Side-chain edits in a minibinder against a DinB-like domain-containing protein

The site on this DinB-like domain-containing protein posed a mixed chemical problem. Leucine, valine, proline and phenylalanine side chains, many of them on loops, lay among arginines and glutamates, so a binder had to cover nonpolar surface while accommodating charges of both signs.

Target sequence: MPAPLPSGSPQVPGTRPDTGPAAALAHELGALEAHLRTRQADWQRPQPGRAWSPAQEAEHVILIGEAGRRAIRLLLSERELRPLPHVPGTLREGRRQAPEFAQPGEAGLAWGELETAWAAHRAALLELAAGVHDRPGRTLWHPFLGEIGAVAWLNSLTAHVRHHRELLEAGARA

Starting binder, a 76-residue protein with three helices: MSEEEKDDIEFVLRNISIAGIFGPPKNEEEYEEKLKQGKELFEKFYEALDLSEEVYKEILKKIKKILREKLEKSKR

Predicted complex (target, then binder):
Amino acid sequence: MPAPLPSGSPQVPGTRPDTGPAAALAHELGALEAHLRTRQADWQRPQPGRAWSPAQEAEHVILIGEAGRRAIRLLLSERELRPLPHVPGTLREGRRQAPEFAQPGEAGLAWGELETAWAAHRAALLELAAGVHDRPGRTLWHPFLGEIGAVAWLNSLTAHVRHHRELLEAGARA
Amino acid sequence: MSEEEKDDIEFVLRNISIAGIFGPPKNEEEYEEKLKQGKELFEKFYEALDLSEEVYKEILKKIKKILREKLEKSKR
Repeated sequence: MPAPLPSGSPQVPGTRPDTGPAAALAHELGALEAHLRTRQADWQRPQPGRAWSPAQEAEHVILIGEAGRRAIRLLLSERELRPLPHVPGTLREGRRQAPEFAQPGEAGLAWGELETAWAAHRAALLELAAGVHDRPGRTLWHPFLGEIGAVAWLNSLTAHVRHHRELLEAGARA
Repeated sequence: MSEEEKDDIEFVLRNISIAGIFGPPKNEEEYEEKLKQGKELFEKFYEALDLSEEVYKEILKKIKKILREKLEKSKR
């Protein structure tokens, strides 16, 4: 095993930016968290042009993220998986529809309740992400992406977090 | 009940939800139809995941409870 470069090299840092799937997820979770902290003034007010308030958007992100975390835990486990039923998601006018389990509460969580749930979710998801890897032939059906492995499942959660962050940022400017 | 078993229950219930089965039934006939559909889908997950009898009973109980609650809410 070759020795690593000395850590004290005067011109070049000894590391490069982390660019793996866990790092991408951490970046988007952090960016969403930072944005949510700016939304207390309209936390439970529906956003212009959307039915959901910032509280509801954040709750929805947690609901989807927890479902994805469970799927990834199953993919990373040693359990034997027989073929599972393929349950496709619903599209309406080309847009993915949130299933019933992922609908936020009608009022949305109060800030303190959401902050607690978010912190727990972020910690659990990042802990899982640190060990995410693909195993040959080991996939689970994603309602919109089909049979995908653990890394693709994780990346789908990153994309979902980014999507809702972008919606929230757009709503804040309106 | 173990964390793994709780995860299994949630995994199955979320798939039943994605299938649209938990849409509110309008009457007892629709309740029974949705329950039948939910049980048929759940049985496939039960076999594929090799779930215990205890987990089976809990999932079935939750499917019935969810559908019953939605029926009662929709009767107004």

All structures and outcomes described here were predicted by computation, and none was checked by experiment. Each design was made from, and compared with, the best one so far, called the parent. Edits were made only to the binder.

The first design, Gly23 to Lys in a loop with Ala48 to Gly in helix 2, was expected to weaken binding greatly. Ala48 had rested against target Leu84, whereas Gly23 had no lasting contact. The variant could not be placed reliably on the target, which left the cause unresolved, and it was dropped.

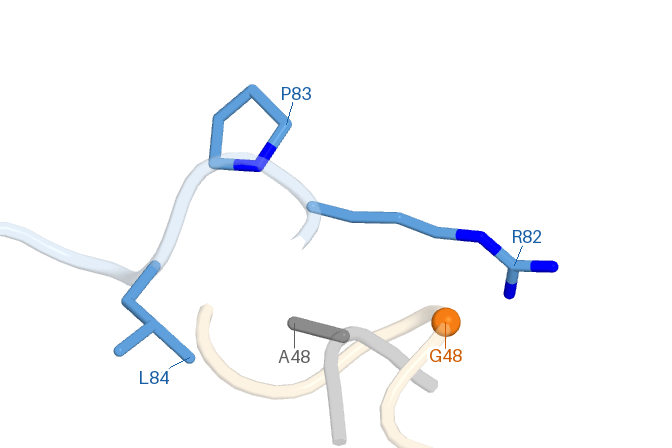
Ala48 to Gly near target Arg82, Pro83 and Leu84, with the variant laid onto the parent's pose, the old side chain in gray, the new residue in orange and target residues in blue. Dashes in these pictures mark polar contacts in a single prediction; only those that persist from model to model count as bonds in the text.

For Gly23 to Lys with Lys39 to Ile in helix 2, the predicted binding outcome was a wash. Neither position engaged the target steadily before or after, and the parent was retained.

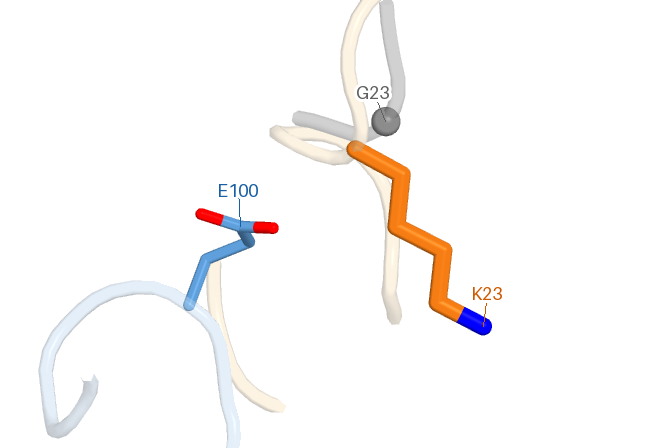
Gly23 to Lys, with target Glu100.

On prediction, Asp7 to Leu and Ile18 to Met, both in helix 1, would make binding weaker. Leu7 still lay against target Arg70 but could not form the aspartate's salt bridges to Arg70 and Arg73. Met18 kept the isoleucine's nonpolar partners, target Val87, Pro99, Phe101 and Pro143. Binder Glu4 and Asp8 gained salt bridges, which apparently did not offset the lost charge, the more flexible methionine, or both.

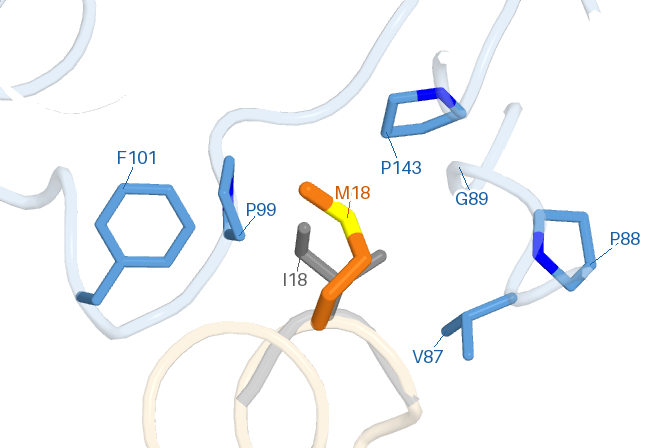
Ile18 to Met among target Val87, Pro99, Phe101 and Pro143.

Arg14 to Glu in helix 1, with the loop edits Gly23 to Lys and Asp50 to Gly, was expected to improve binding. Arg14 had lain on target Ala67 and Phe101 with its positive charge close to target Arg70. Glu14 preserved that packing and formed a salt bridge with Arg70, although binder Asp7 lost its own bridge to that residue. Exchanging repulsion for attraction was the likeliest explanation, since neither loop position held a steady contact, but the edits were not separated. All three were carried into the new parent.

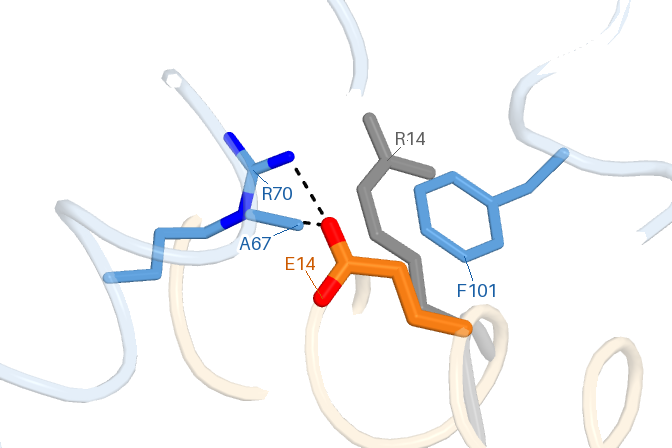
Arg14 to Glu beside target Ala67, Arg70 and Phe101.

The computed outcome for Asp7 to Gly, Glu14 to Met and Ser17 to Asp, all in helix 1, was a large loss. The first two edits removed salt bridges to target Arg73 and Arg70, respectively. Asp17 kept the serine's hydrogen bonds to the backbone of target Glu100 and Phe101 but brought a negative charge close to Glu100. Each edit plausibly worsened the charge match.

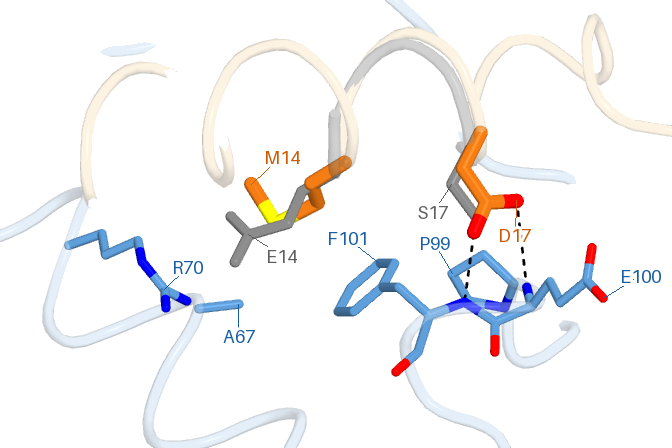
Ser17 to Asp and Glu14 to Met, with target Ala67, Arg70, Glu100 and Phe101.

As modelled, Lys23 to Tyr with Lys44 to Met in helix 2 would make binding much weaker. Position 23 still had no stable partner, and Met44 touched target Pro85 as the lysine had. The contacts did not explain the loss.

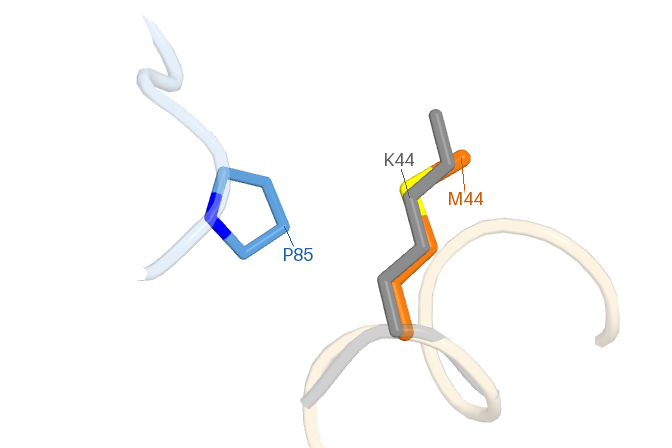
Lys44 to Met beside target Pro85.

Glu4 to Asp in helix 1, together with Ile18 to Leu and Ala48 to Tyr, was expected to weaken binding sharply. The shorter acid paired with target Arg73 in place of Arg79, Leu18 kept the same neighbours, and Tyr48 retained target Arg82 but lost Leu84. The binder shifted, separating its Phe11 from target Leu84 and breaking the hydrogen bond from its Ser17 to target Glu100. The bulky tyrosine may have contributed to this displacement.

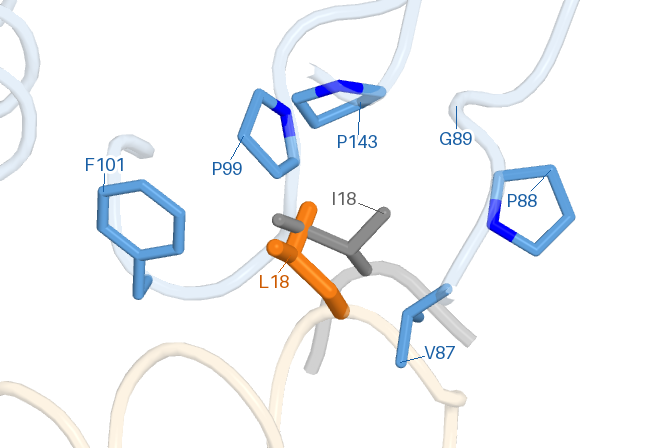
Ile18 to Leu among target Val87, Pro99, Phe101 and Pro143.

For Phe22 to Met in a loop, Lys44 to Leu, and Lys70 to Thr in helix 3, the predicted outcome was a large loss. In the parent, Phe22 and Lys70 both touched target Glu100, and Lys44 met target Pro85. Threonine could not reproduce the salt bridge from Lys70 to that glutamate, but without a dependable model of the complex this remained only a possible cause.

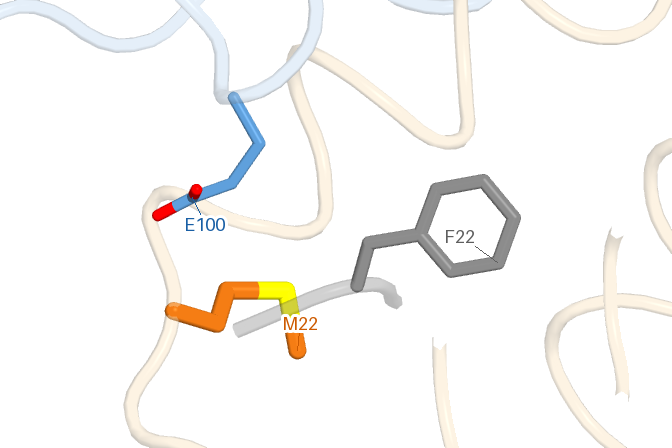
Phe22 to Met near target Glu100, with the variant laid onto the parent's pose.

By the computation, Ser17 to Tyr, Phe22 to Arg and Lys44 to His would make binding far weaker. No trustworthy bound arrangement emerged. The small serine had hydrogen-bonded to the target backbone, where a tyrosine ring might not fit, although the residues facing target Glu100 and Pro85 had changed too.

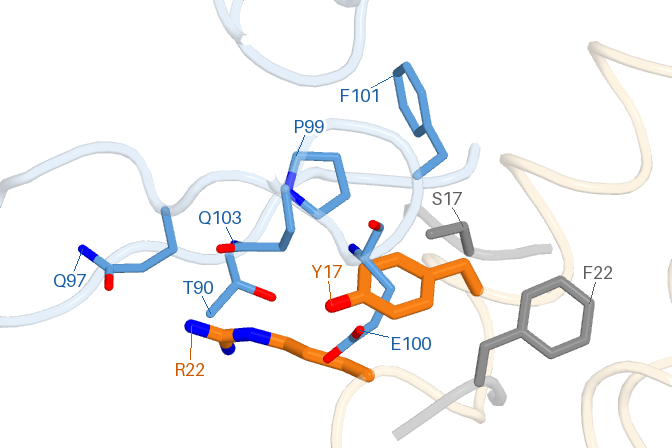
Ser17 to Tyr and Phe22 to Arg near target Pro99, Glu100 and Phe101, with the variant laid onto the parent's pose.

Lys23 to His, Phe45 to Ser and Lys70 to Asn were together expected to weaken binding. From helix 2, Phe45 had covered target Leu84, Pro85 and Val87, whereas serine only grazed Leu84. Asn70 lost the salt bridge to target Glu100, and position 23 stayed unengaged. New bridges from binder Asp7 to target Arg69 and Arg70 seemed insufficient to compensate.

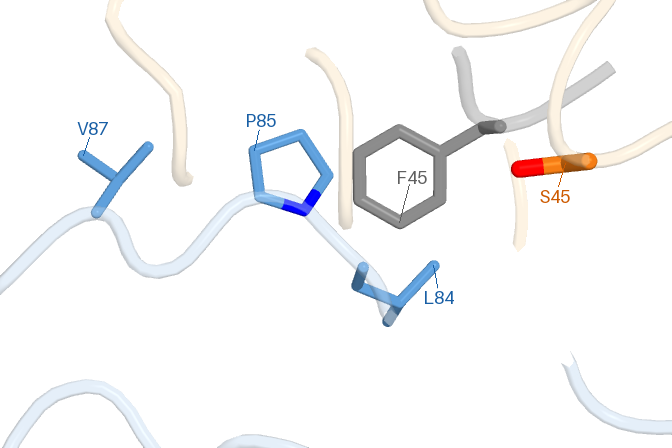
Phe45 to Ser beside target Leu84, Pro85 and Val87.

Relative to the parent, the modelled outcome for Asn15 to Tyr in helix 1 and Leu49 to Gln in helix 2 was a large loss. Leu49 had nestled against target Leu74 and Leu84 while its backbone hydrogen-bonded to target Arg79. The polar glutamine touched target Arg82 instead. Tyr15 exchanged target Val87 for Leu84 and a hydrogen bond to the Trp141 backbone. Breaking up the leucine cluster was a plausible cause.

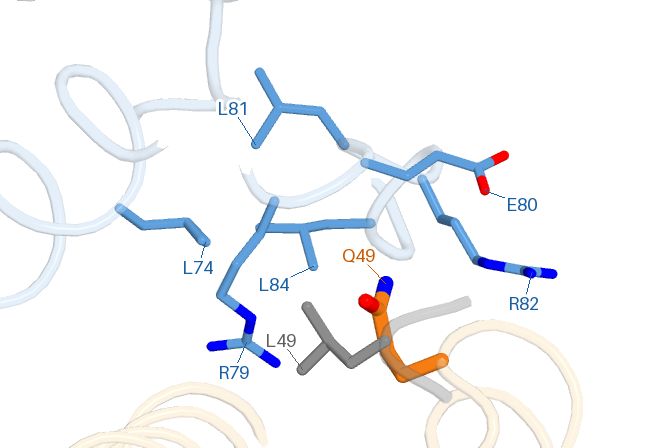
Leu49 to Gln, with target Leu74, Arg79, Arg82 and Leu84.

On prediction, Glu10 to Trp in helix 1 with Ala48 to Tyr would make binding much weaker. Trp10 still met target Arg70, and Tyr48 still met target Arg82 and Leu84, while binder Phe45 lost target Val87. These modest changes did not account for the size of the effect.

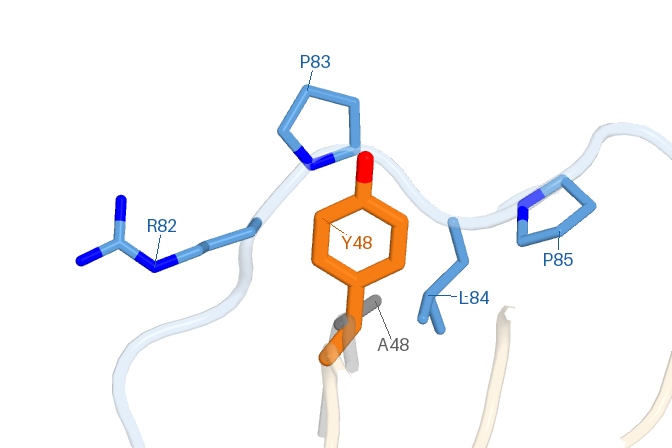
Ala48 to Tyr beside target Arg82, Pro83, Leu84 and Pro85.

Ala48 to Asn with Leu49 to Thr was expected to weaken binding severely. Asn48 had no lasting contact, and Thr49 reached only target Arg82. Binder Ile18, Leu41 and Lys44 also lost packing, which suggested that polar residues at this end of helix 2 loosened the wider interface.

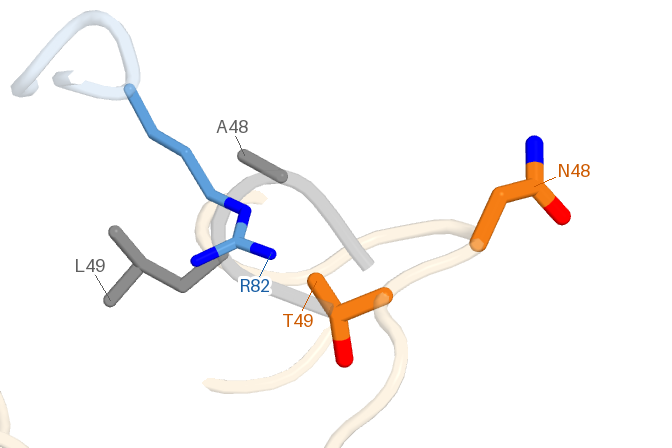
Leu49 to Thr and Ala48 to Asn near target Arg82, with the parent laid onto the new pose.

The computed outcome for Glu14 to Phe with Leu49 to His was a large loss. The edits removed both the acid paired with target Arg70 and the leucine lying against target Leu74 and Leu84. Either could have mattered, and the complex was too uncertain to show new contacts.

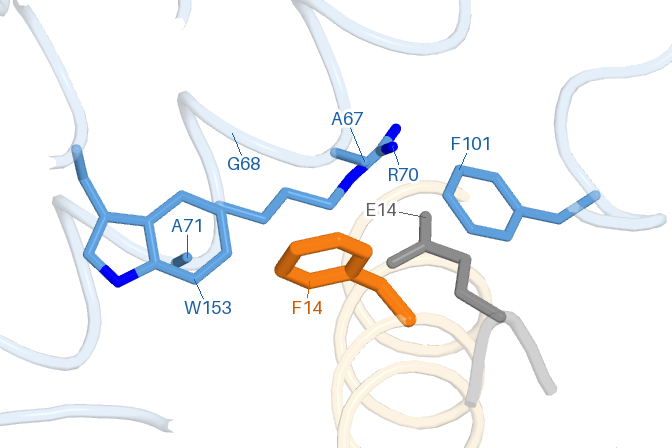
Glu14 to Phe, with target Ala67, Arg70, Ala71 and Phe101.

As modelled, Glu47 to Asp with Leu49 to Gln, both in helix 2, would make binding far weaker. Asp47 formed a salt bridge with target Arg82, which the glutamate had only brushed, but Gln49 held no steady contact. Added charge pairs, including some from binder Asp7, apparently could not substitute for the leucine's packing.

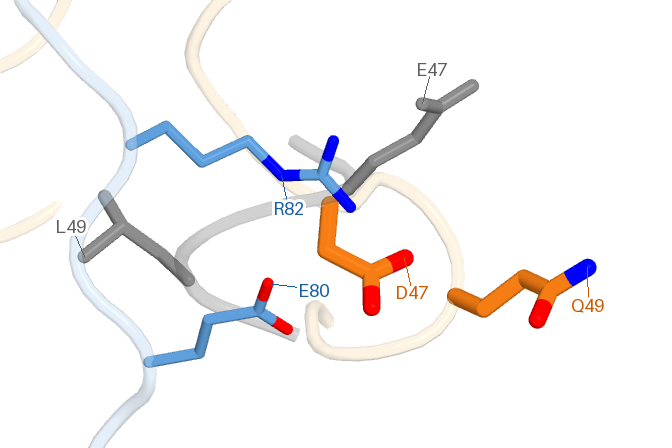
Leu49 to Gln and Glu47 to Asp near target Glu80 and Arg82, with the parent laid onto the new pose.

Phe42 to Leu with Ala48 to Gly, both in helix 2, was expected to improve binding. Position 42 had no steady target contact in either form. Gly48 traded the alanine's packing against target Arg82 and Leu84 for a backbone-to-backbone hydrogen bond with Arg82, perhaps because the chains could approach more closely, and binder Phe45 lost target Val87. The same glycine had appeared in the poorly rated first design, which lacked Glu14, Leu42 and Gly50, so any benefit probably depended on context. Both edits were carried into the new parent.

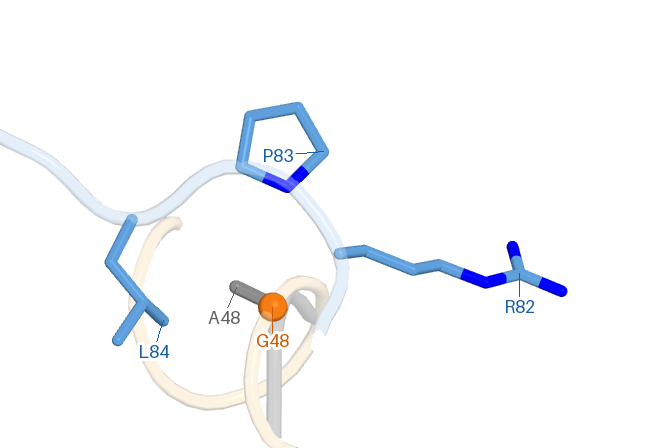
Ala48 to Gly beside target Arg82, Pro83 and Leu84.

For Asn15 to Gln with Lys61 to Arg in helix 3, the predicted outcome was essentially no change. Either amide only skimmed target Val87, and neither basic residue engaged the target steadily. The parent was retained.

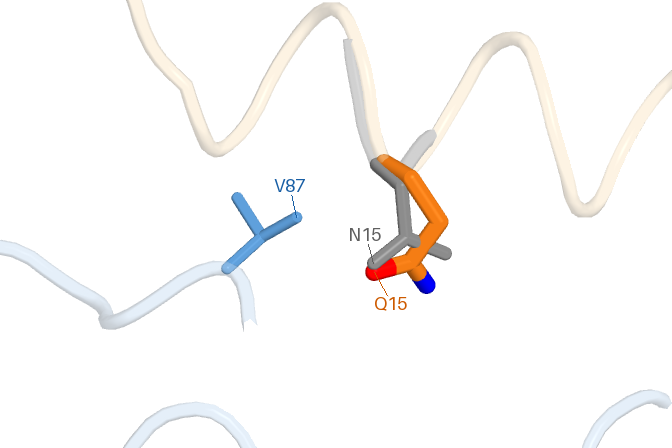
Asn15 to Gln near target Val87.

By the computation, Met1 to Phe at the amino terminus, Asn27 to Ser in a loop and Lys75 to Met in helix 3 would leave binding about the same. None had a persistent target contact before or after, and the edits were not kept.

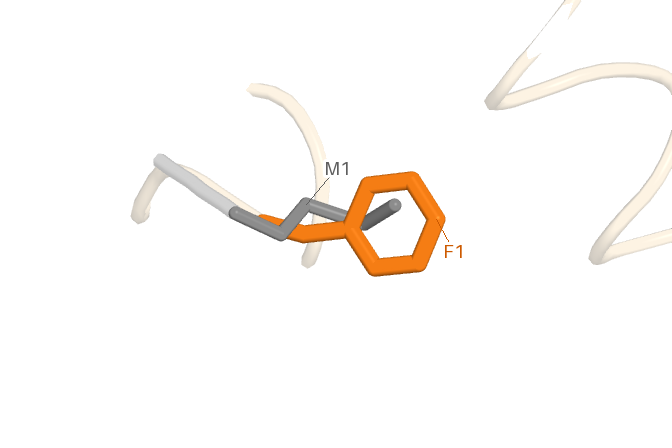
Met1 to Phe, with no target residue close enough to be drawn.

The best design overall therefore combined Arg14 to Glu, Gly23 to Lys, Phe42 to Leu, Ala48 to Gly and Asp50 to Gly. It was predicted to bind far better than the starting binder, and its interface was modelled with confidence.

Final sequence: MSEEEKDDIEFVLENISIAGIFKPPKNEEEYEEKLKQGKELLEKFYEGLGLSEEVYKEILKKIKKILREKLEKSKR

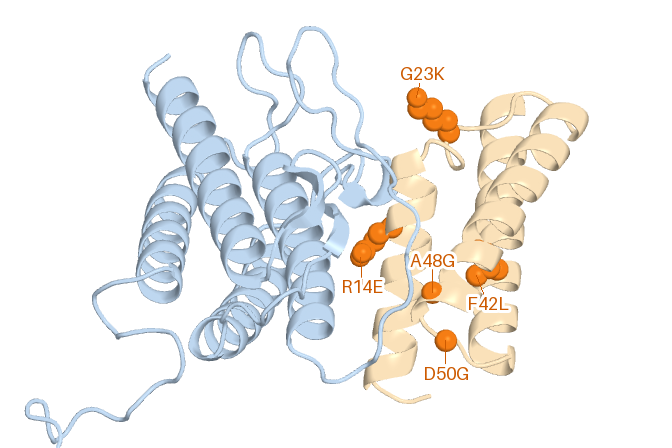
The final complex, with the target in pale blue, the binder in pale orange and side chains that differ from the start as orange spheres.

The predictions favored an acidic face on binder helix 1, with Glu3 and Asp7 paired to target Arg73, Glu4 and Asp8 to target Arg79, and Glu14 to target Arg70. They also favored hydrophobic binder residues over the nonpolar patches: Phe11 and Leu49 against target Leu74 and Leu84, Leu41 and Phe45 around target Pro85, and Ile18 among target Val87, Pro99, Phe101 and Pro143. Where the target offered its backbone, the preferred binder residues were small, namely Ser17 and, in the final context, Gly48. Binder Lys70 supplied the positive partner for target Glu100.

Designs were predicted to fare worse when they removed the acids at binder positions 7 or 14, put polar residues at 45 or 49, placed Asp or Tyr at 17 or Asn or Tyr at 48, or replaced Ile18, Phe22, Lys44 or Lys70. Because every design carried several edits, these preferences were inferred from combinations and were not established for single residues.